Antibody variants against a tail assembly chaperone

The target is a tail assembly chaperone, and the binder is an antibody Fv. The site is a mostly helical surface where acidic side chains surround small hydrophobic patches rich in alanine. All structures and outcomes here are computed predictions, with no measurements behind them.

Target sequence: MKLTVKRPETTVEFCLDGELFSRYEELTADLAEARKMALADGRLNGEPNTIARQIVGLAQEMRAETVTFTLRGMPRQEWAKLIAENPPREDHPVDRTFGANAEALMAEAIPACIVGVKKDGEPVEFTPATDWAELAAEMTDSQYDEFVLKTMSVNRGRQEVPFSQAAYKLTADSEQM

Starting design: VH: QVQLQESGPGLVKPSETLSLTCTVSGFSISDYSLHWVRQAPGKGLEWLGVITYNGNTHYNTPFTSRLTISVDTSKNQFSLKLSSVTAADTAVYYCARLYRVIIRHWGQGTLVTVSS VL: EIVLTQSPDFQSVTPKEKVTITCRASQSVFIYLHWYQQKPDQSPKLLIKHTSVLESGIPSRFSGSGSGTDFTLTINSLEAEDAATYYCQQQGSKLWTFGQGTKLEIK

The two are predicted to dock like this:
Amino acid sequence: MKLTVKRPETTVEFCLDGELFSRYEELTADLAEARKMALADGRLNGEPNTIARQIVGLAQEMRAETVTFTLRGMPRQEWAKLIAENPPREDHPVDRTFGANAEALMAEAIPACIVGVKKDGEPVEFTPATDWAELAAEMTDSQYDEFVLKTMSVNRGRQEVPFSQAAYKLTADSEQM
Amino acid sequence: QVQLQESGPGLVKPSETLSLTCTVSGFSISDYSLHWVRQAPGKGLEWLGVITYNGNTHYNTPFTSRLTISVDTSKNQFSLKLSSVTAADTAVYYCARLYRVIIRHWGQGTLVTVSS
Amino acid sequence: EIVLTQSPDFQSVTPKEKVTITCRASQSVFIYLHWYQQKPDQSPKLLIKHTSVLESGIPSRFSGSGSGTDFTLTINSLEAEDAATYYCQQQGSKLWTFGQGTKLEIK
């Protein structure tokens, strides 16, 4: 009997329409604020349920502009080699905590892990080595950070790991937990 | 033990088709993207194109009408064909392996001279 | 097409000196800029990836810096074996390009 391991995969949803995505982020923030206001004083403007319905409607519009990336984890020794080949920068708190140059590591790791892109269940032509850099340049930090998170997750399994440039938001580790 | 080796005729006549083969070992061609790069004598490096791990090709703009890159996964080989050659196509031709999206492994290169 | 312009085209240098080679991109390539070394009659060899990260096995006298459109390769305390042609290469777009090269010779 020959044992064959299929490496784990995960997905990232990416909205191609920056205006829809920006509006989604705004409404999500408005909902969080409306919920705070409703708890503090029932007479305040904005109803959380109304904002939530707007978010649901916008999400349906966004699906028409959203692609799904499939990321596949590397073999354990390949991942360890990639980490070792991207050593942390000197006097860089994020890199020190991360154990690697977070920016360079993810610039190599993310496109190396992309194995396919689909829209509405249909394959979309995407060549990570030639196409990733241009796409990444158009992302917001929050969009890029989702790729960072999923790349770390699929290669580290269920372990909690710091995110890229946001990983040292762990000022919470020293100050605000 | 990744190795790449270019082979093919060292001399090609003008207007004919330059045809090269890259034989690889230590990896399966279908698992990685493979590139062709050339260098005219005394000149710099010029990227020609790539065949990706999923079989798609991308060619540098000056070569889109003349260049074909293909792969035979059963033989761990890929090929370059450049049609309608002139003396300007005289160069050392390299095949190269993309590893983790960066060109990291190069063949030795083979000189192809275009001359009557 | 992103054009990479290197400076200088040629430099004759004395061993142990510091050498600086620049690469300017016609539009931003973010951090997707690599440096290759090519000795006479040899294949290119990756030196530096993603602007500043040394490839495994490359001596620490090599370093890279920059971002976006302006990039620098530095050789601290040049060795005789560093006589070669150096190329920057970008992957910030679908069509990859190399700089025209910088040839270093030893005096």

Numbering is sequential along each chain. Binder residues are marked heavy or light; all others are the target's. At the start, heavy Arg100 and light Lys49 form salt bridges with Glu85 and Glu108, heavy Val101 rests against Pro111 and Ala129, and CDR-L3 lies along Ala129 to Glu134.

Were the binder to take on light G92T and light K94R, both in CDR-L3, the predicted result would be improved binding. Light Thr92 grazes Ala133 and Glu134, as the glycine did, and just reaches Ala137. Light Arg94 gives up the lysine's backbone hydrogen bonds but pairs with Glu134 as well as Asp131, which suits a broad guanidinium group. Either mutation could be responsible, and both enter the working design.

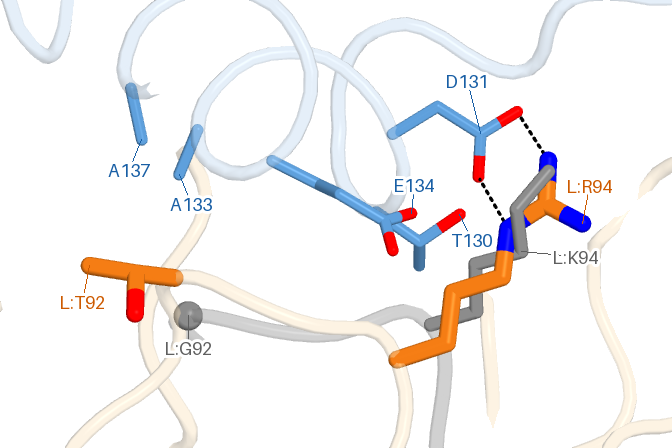
Light K94R and light G92T beside target Thr130, Asp131, Ala133, Glu134 and Ala137, with old side chains gray, new ones orange and target residues blue. Dashes in these pictures mark polar contacts in a single prediction; the discussion ignores those that don't recur across predictions.

If the binder undergoes heavy N54H and heavy V101N, its complex is expected to form less readily. In CDR-H2, heavy His54 merely leans on Thr127, where the asparagine hydrogen-bonded to Glu125 and Thr127. In CDR-H3, heavy Asn101 still meets Pro111 and Ala129, but an amide is probably a poorer partner than valine for these nonpolar residues.

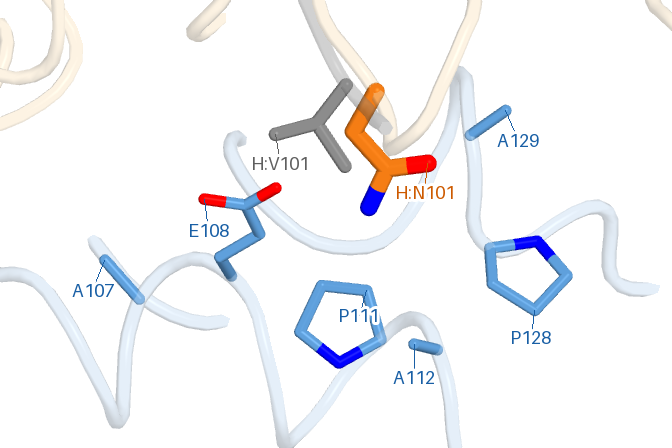
Heavy V101N among target Ala107, Glu108, Pro111, Ala112 and Ala129.

If heavy R100T and light R94G go ahead, the working design remains by far the better predicted binder. The variant cannot be placed reliably, so I can only reason from what is removed. Threonine cannot reproduce the salt bridges from heavy Arg100 to Glu85 and Glu108, nor glycine those from light Arg94 to Asp131 and Glu134.

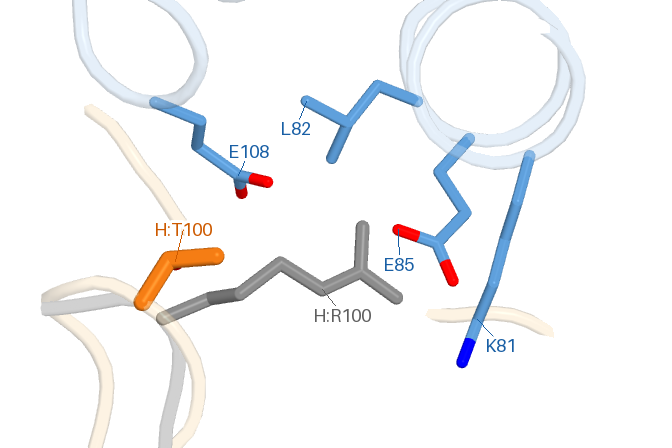
Heavy R100T with target Lys81, Leu82, Glu85 and Glu108.

Given light V53Y and light S93T, we would expect diminished binding. In CDR-L2, light Val53 only skims the target, whereas the tyrosine presses on Ala104. Light Thr93 trades the serine's faint contact with Glu134 for one with Thr130. The Fv shifts, gaining light-chain contacts while CDR-H2 loses contacts with Thr127, perhaps to accommodate the larger ring.

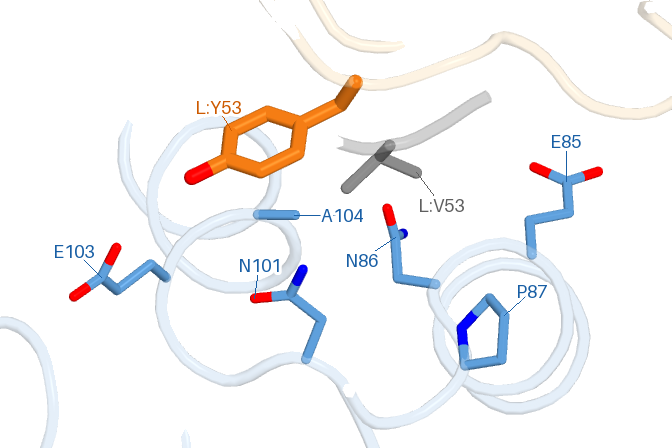
Light V53Y near target Glu85, Asn86, Pro87, Asn101 and Ala104.

Relative to the working design, heavy Y53V and light R94S greatly weaken the modelled association. Heavy Tyr53 lay against Thr127, and light Arg94 paired with Asp131 and Glu134. The Fv now sits differently, with heavy Val53 on Gly46 and light Ser94 making a backbone hydrogen bond to Arg43. The lost contacts may have helped hold the original orientation.

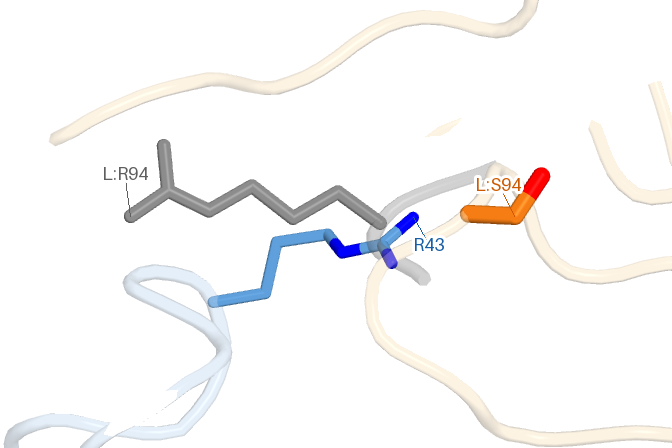
Light R94S near target Arg43, with the old binder laid onto the new pose.

Were the binder to take on heavy R100Y and heavy V101L, the result would be a large predicted loss of binding. No dependable pose emerges. Tyrosine lacks the charge that paired with Glu85 and Glu108, and leucine may fit poorly where valine met Pro111 and Ala129, but the effects cannot be separated.

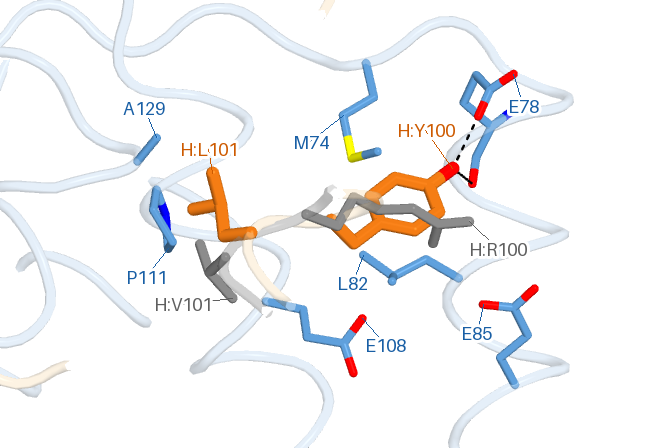
Heavy R100Y and heavy V101L with target Leu82, Glu85, Glu108, Pro111 and Ala129.

If the binder undergoes light K49N and light R94K, the complex is predicted to form much less readily, and its geometry is uncertain. Light Lys49, although a framework residue, hydrogen-bonds to Asn86 and pairs with Glu108, a salt bridge that neutral asparagine cannot make. Light Lys94 was compatible with the starting pose, so I suspect light K49N, though giving up the arginine may also cost something.

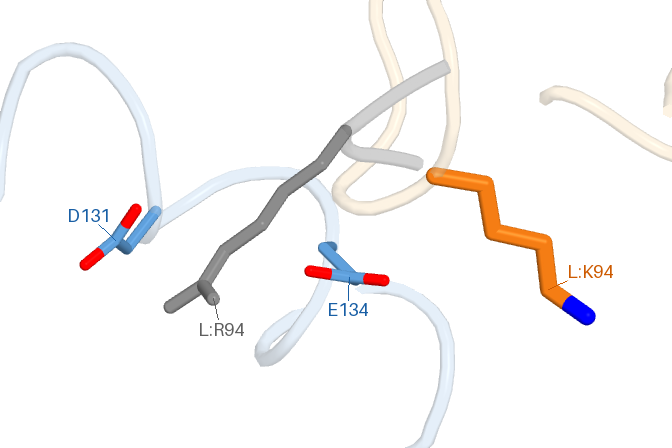
Light R94K beside target Asp131 and Glu134, with the variant laid onto the earlier design's pose.

If heavy R100H and light I31M go ahead, the working design is expected to stay well ahead as a binder. There is no trustworthy pose to inspect. Histidine is shorter than arginine and mostly neutral, so it is an unlikely bridge between Glu85 and Glu108. In CDR-L1, methionine may also disturb the packing of light Ile31 against Glu103.

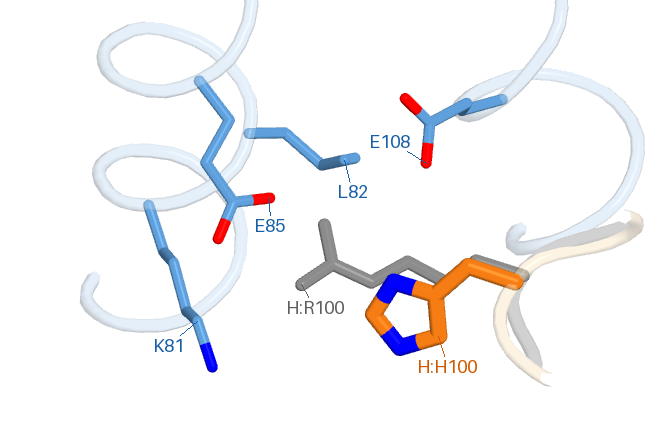
Heavy R100H with target Lys81, Leu82, Glu85 and Glu108, the variant laid onto the earlier design's pose.

Given heavy N54D and heavy R100Y, we would expect greatly diminished binding. Heavy Tyr100 fits against Met74, Leu82 and Ala112 and hydrogen-bonds to Glu78, but the arginine's salt bridges are gone. Heavy Asp54 keeps the hydrogen bond to Thr127 while placing a negative charge beside Glu125. Both mutations probably worsen the match to this acidic surface.

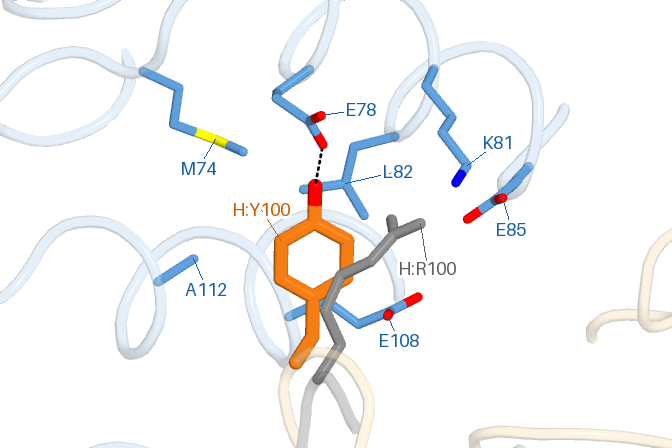
Heavy R100Y among target Met74, Glu78, Leu82, Glu85, Glu108 and Ala112.

Relative to the working design, heavy I102L and light T92L strengthen the predicted association. Where threonine only brushed the helix, light Leu92 settles against Ala133, and its backbone hydrogen-bonds to that of Glu134. Heavy Leu102 just reaches Glu108, whereas the isoleucine had no consistent contact. Elsewhere, heavy Tyr99 regains a hydrogen bond to Glu78, while CDR-H2 loses some contact with Thr127. The added packing may help, though neither mutation is tested alone. Both are carried forward.

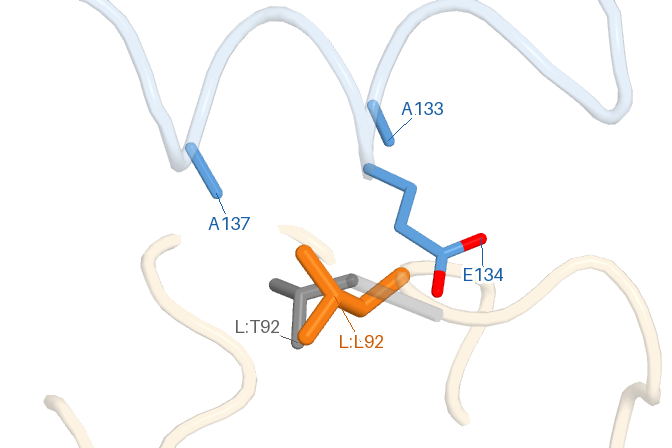
Light T92L against target Ala133, Glu134 and Ala137.

Were the binder to take on heavy V101L and light I31G, predicted binding would fall sharply. The modelling settles on no reliable arrangement. Glycine removes the side chain that rested on Glu103 and Ala104, and leucine may be too bulky for the valine's place against Pro111 and Ala129.

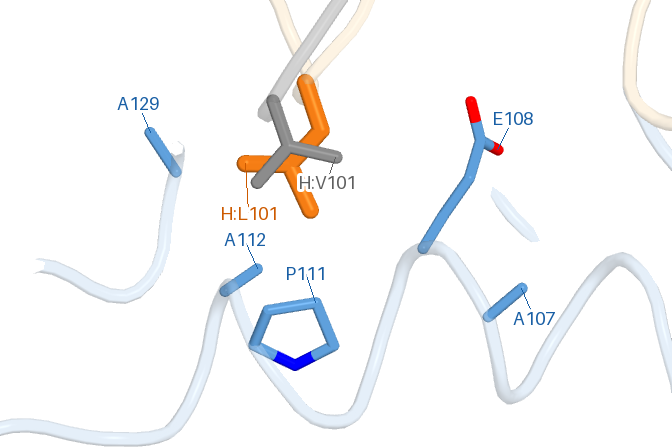
Heavy V101L with target Ala107, Glu108, Pro111, Ala112 and Ala129.

If the binder undergoes heavy R100K and heavy V101Q, its complex is expected to form far less readily. Heavy Lys100 keeps the salt bridge to Glu85 but sits near the like charge of Lys81, losing the arginine's bridge to Glu108 and its packing on Met74, Leu82 and Ala112. Heavy Gln101 adds a hydrogen bond to the Ala129 backbone, yet brings a polar group against Pro111. Positive charge alone may not replace the arginine, although the glutamine could share the blame.

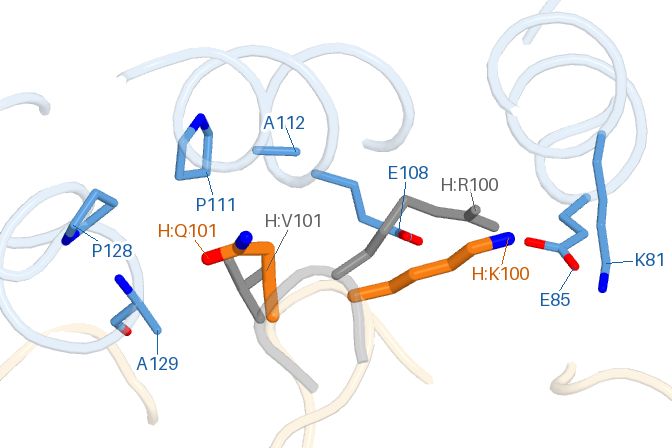
Heavy R100K and heavy V101Q with target Lys81, Glu85, Glu108, Pro111 and Ala129.

If light Y32W and light L92I go ahead, the working design is predicted to be outperformed. In CDR-L1, the tyrosine lay on Ala133, whereas light Trp32 spans Ala107, Ala133 and Ala136. Small alanine side chains plausibly leave room for a broad indole to lie flat. Light Ile92 keeps the leucine's contacts and adds packing against Glu134. Either may contribute, and both join the working design.

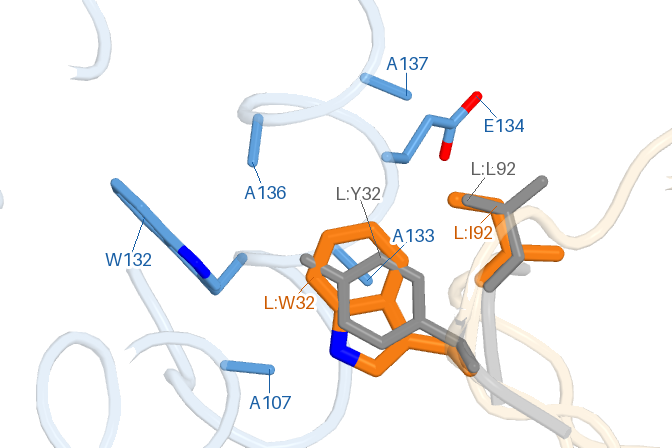
Light L92I and light Y32W against target Ala107, Ala133, Glu134 and Ala136.

Given heavy R100Y and light I31H, the prediction is much weaker binding. Heavy Arg100 by now pairs with Glu78, Glu85 and Glu108. Tyrosine again packs into the site and hydrogen-bonds to Glu78, but replaces none of those salt bridges. Light His31 also loses the isoleucine's hold on Glu103 and Ala104, so both mutations probably cost something.

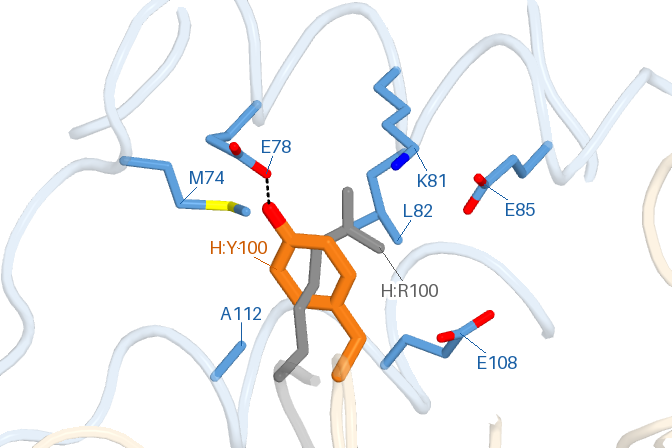
Heavy R100Y with target Met74, Glu78, Leu82, Glu85, Glu108 and Ala112.

Relative to the working design, heavy N56G and light S56A leave the computed association essentially unaltered. Heavy Gly56 only skims Glu125, where the asparagine packed, and light Ala56 drops the serine's faint contact with Glu85. Both contacts appear peripheral, and neither mutation is kept.

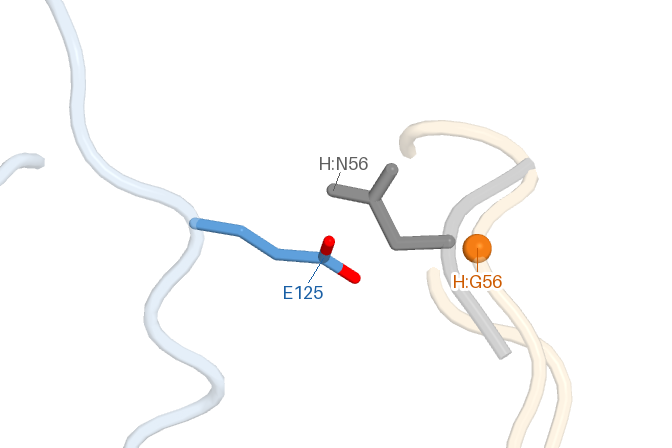
Heavy N56G beside target Glu125.

The best design of the series carries heavy I102L with light Y32W, G92I and K94R. It ranks far above the start in predicted binding, and its interface is modelled with confidence.

Final design: VH: QVQLQESGPGLVKPSETLSLTCTVSGFSISDYSLHWVRQAPGKGLEWLGVITYNGNTHYNTPFTSRLTISVDTSKNQFSLKLSSVTAADTAVYYCARLYRVLIRHWGQGTLVTVSS VL: EIVLTQSPDFQSVTPKEKVTITCRASQSVFIWLHWYQQKPDQSPKLLIKHTSVLESGIPSRFSGSGSGTDFTLTINSLEAEDAATYYCQQQISRLWTFGQGTKLEIK

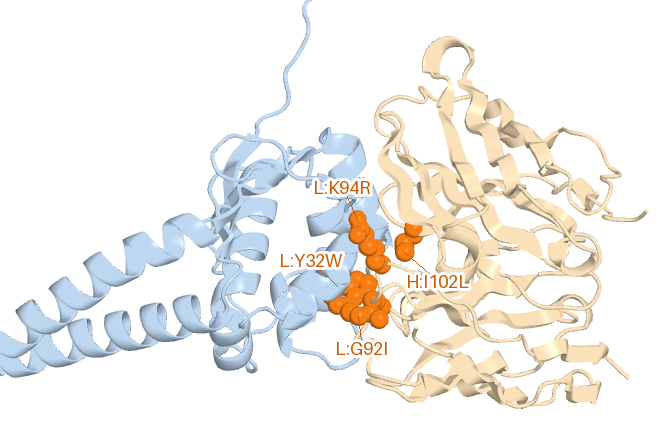
The whole final complex, with the target pale blue, the binder pale orange and side chains that differ from the start as orange spheres.

The predictions favor positive side chains facing the target's carboxylates: heavy Arg100 among Glu78, Glu85 and Glu108, heavy Arg104 and light Lys49 at Glu108, and light Arg94 at Asp131. Between these they favor well-fitted nonpolar residues: compact heavy Val101 on Pro111 and Ala129, light Ile31 on Glu103 and Ala104, broad light Trp32 across the alanines, and branched light Ile92 on Ala133 and Glu134. Because the mutations come in pairs, each preference is an inference. The clearest thing to avoid is replacing heavy Arg100, since every design that does so ranks far lower. The predictions also argue against removing the charge at light 49 or 94, replacing light Ile31, putting a larger or polar residue at heavy 101, and placing an acid beside Glu125.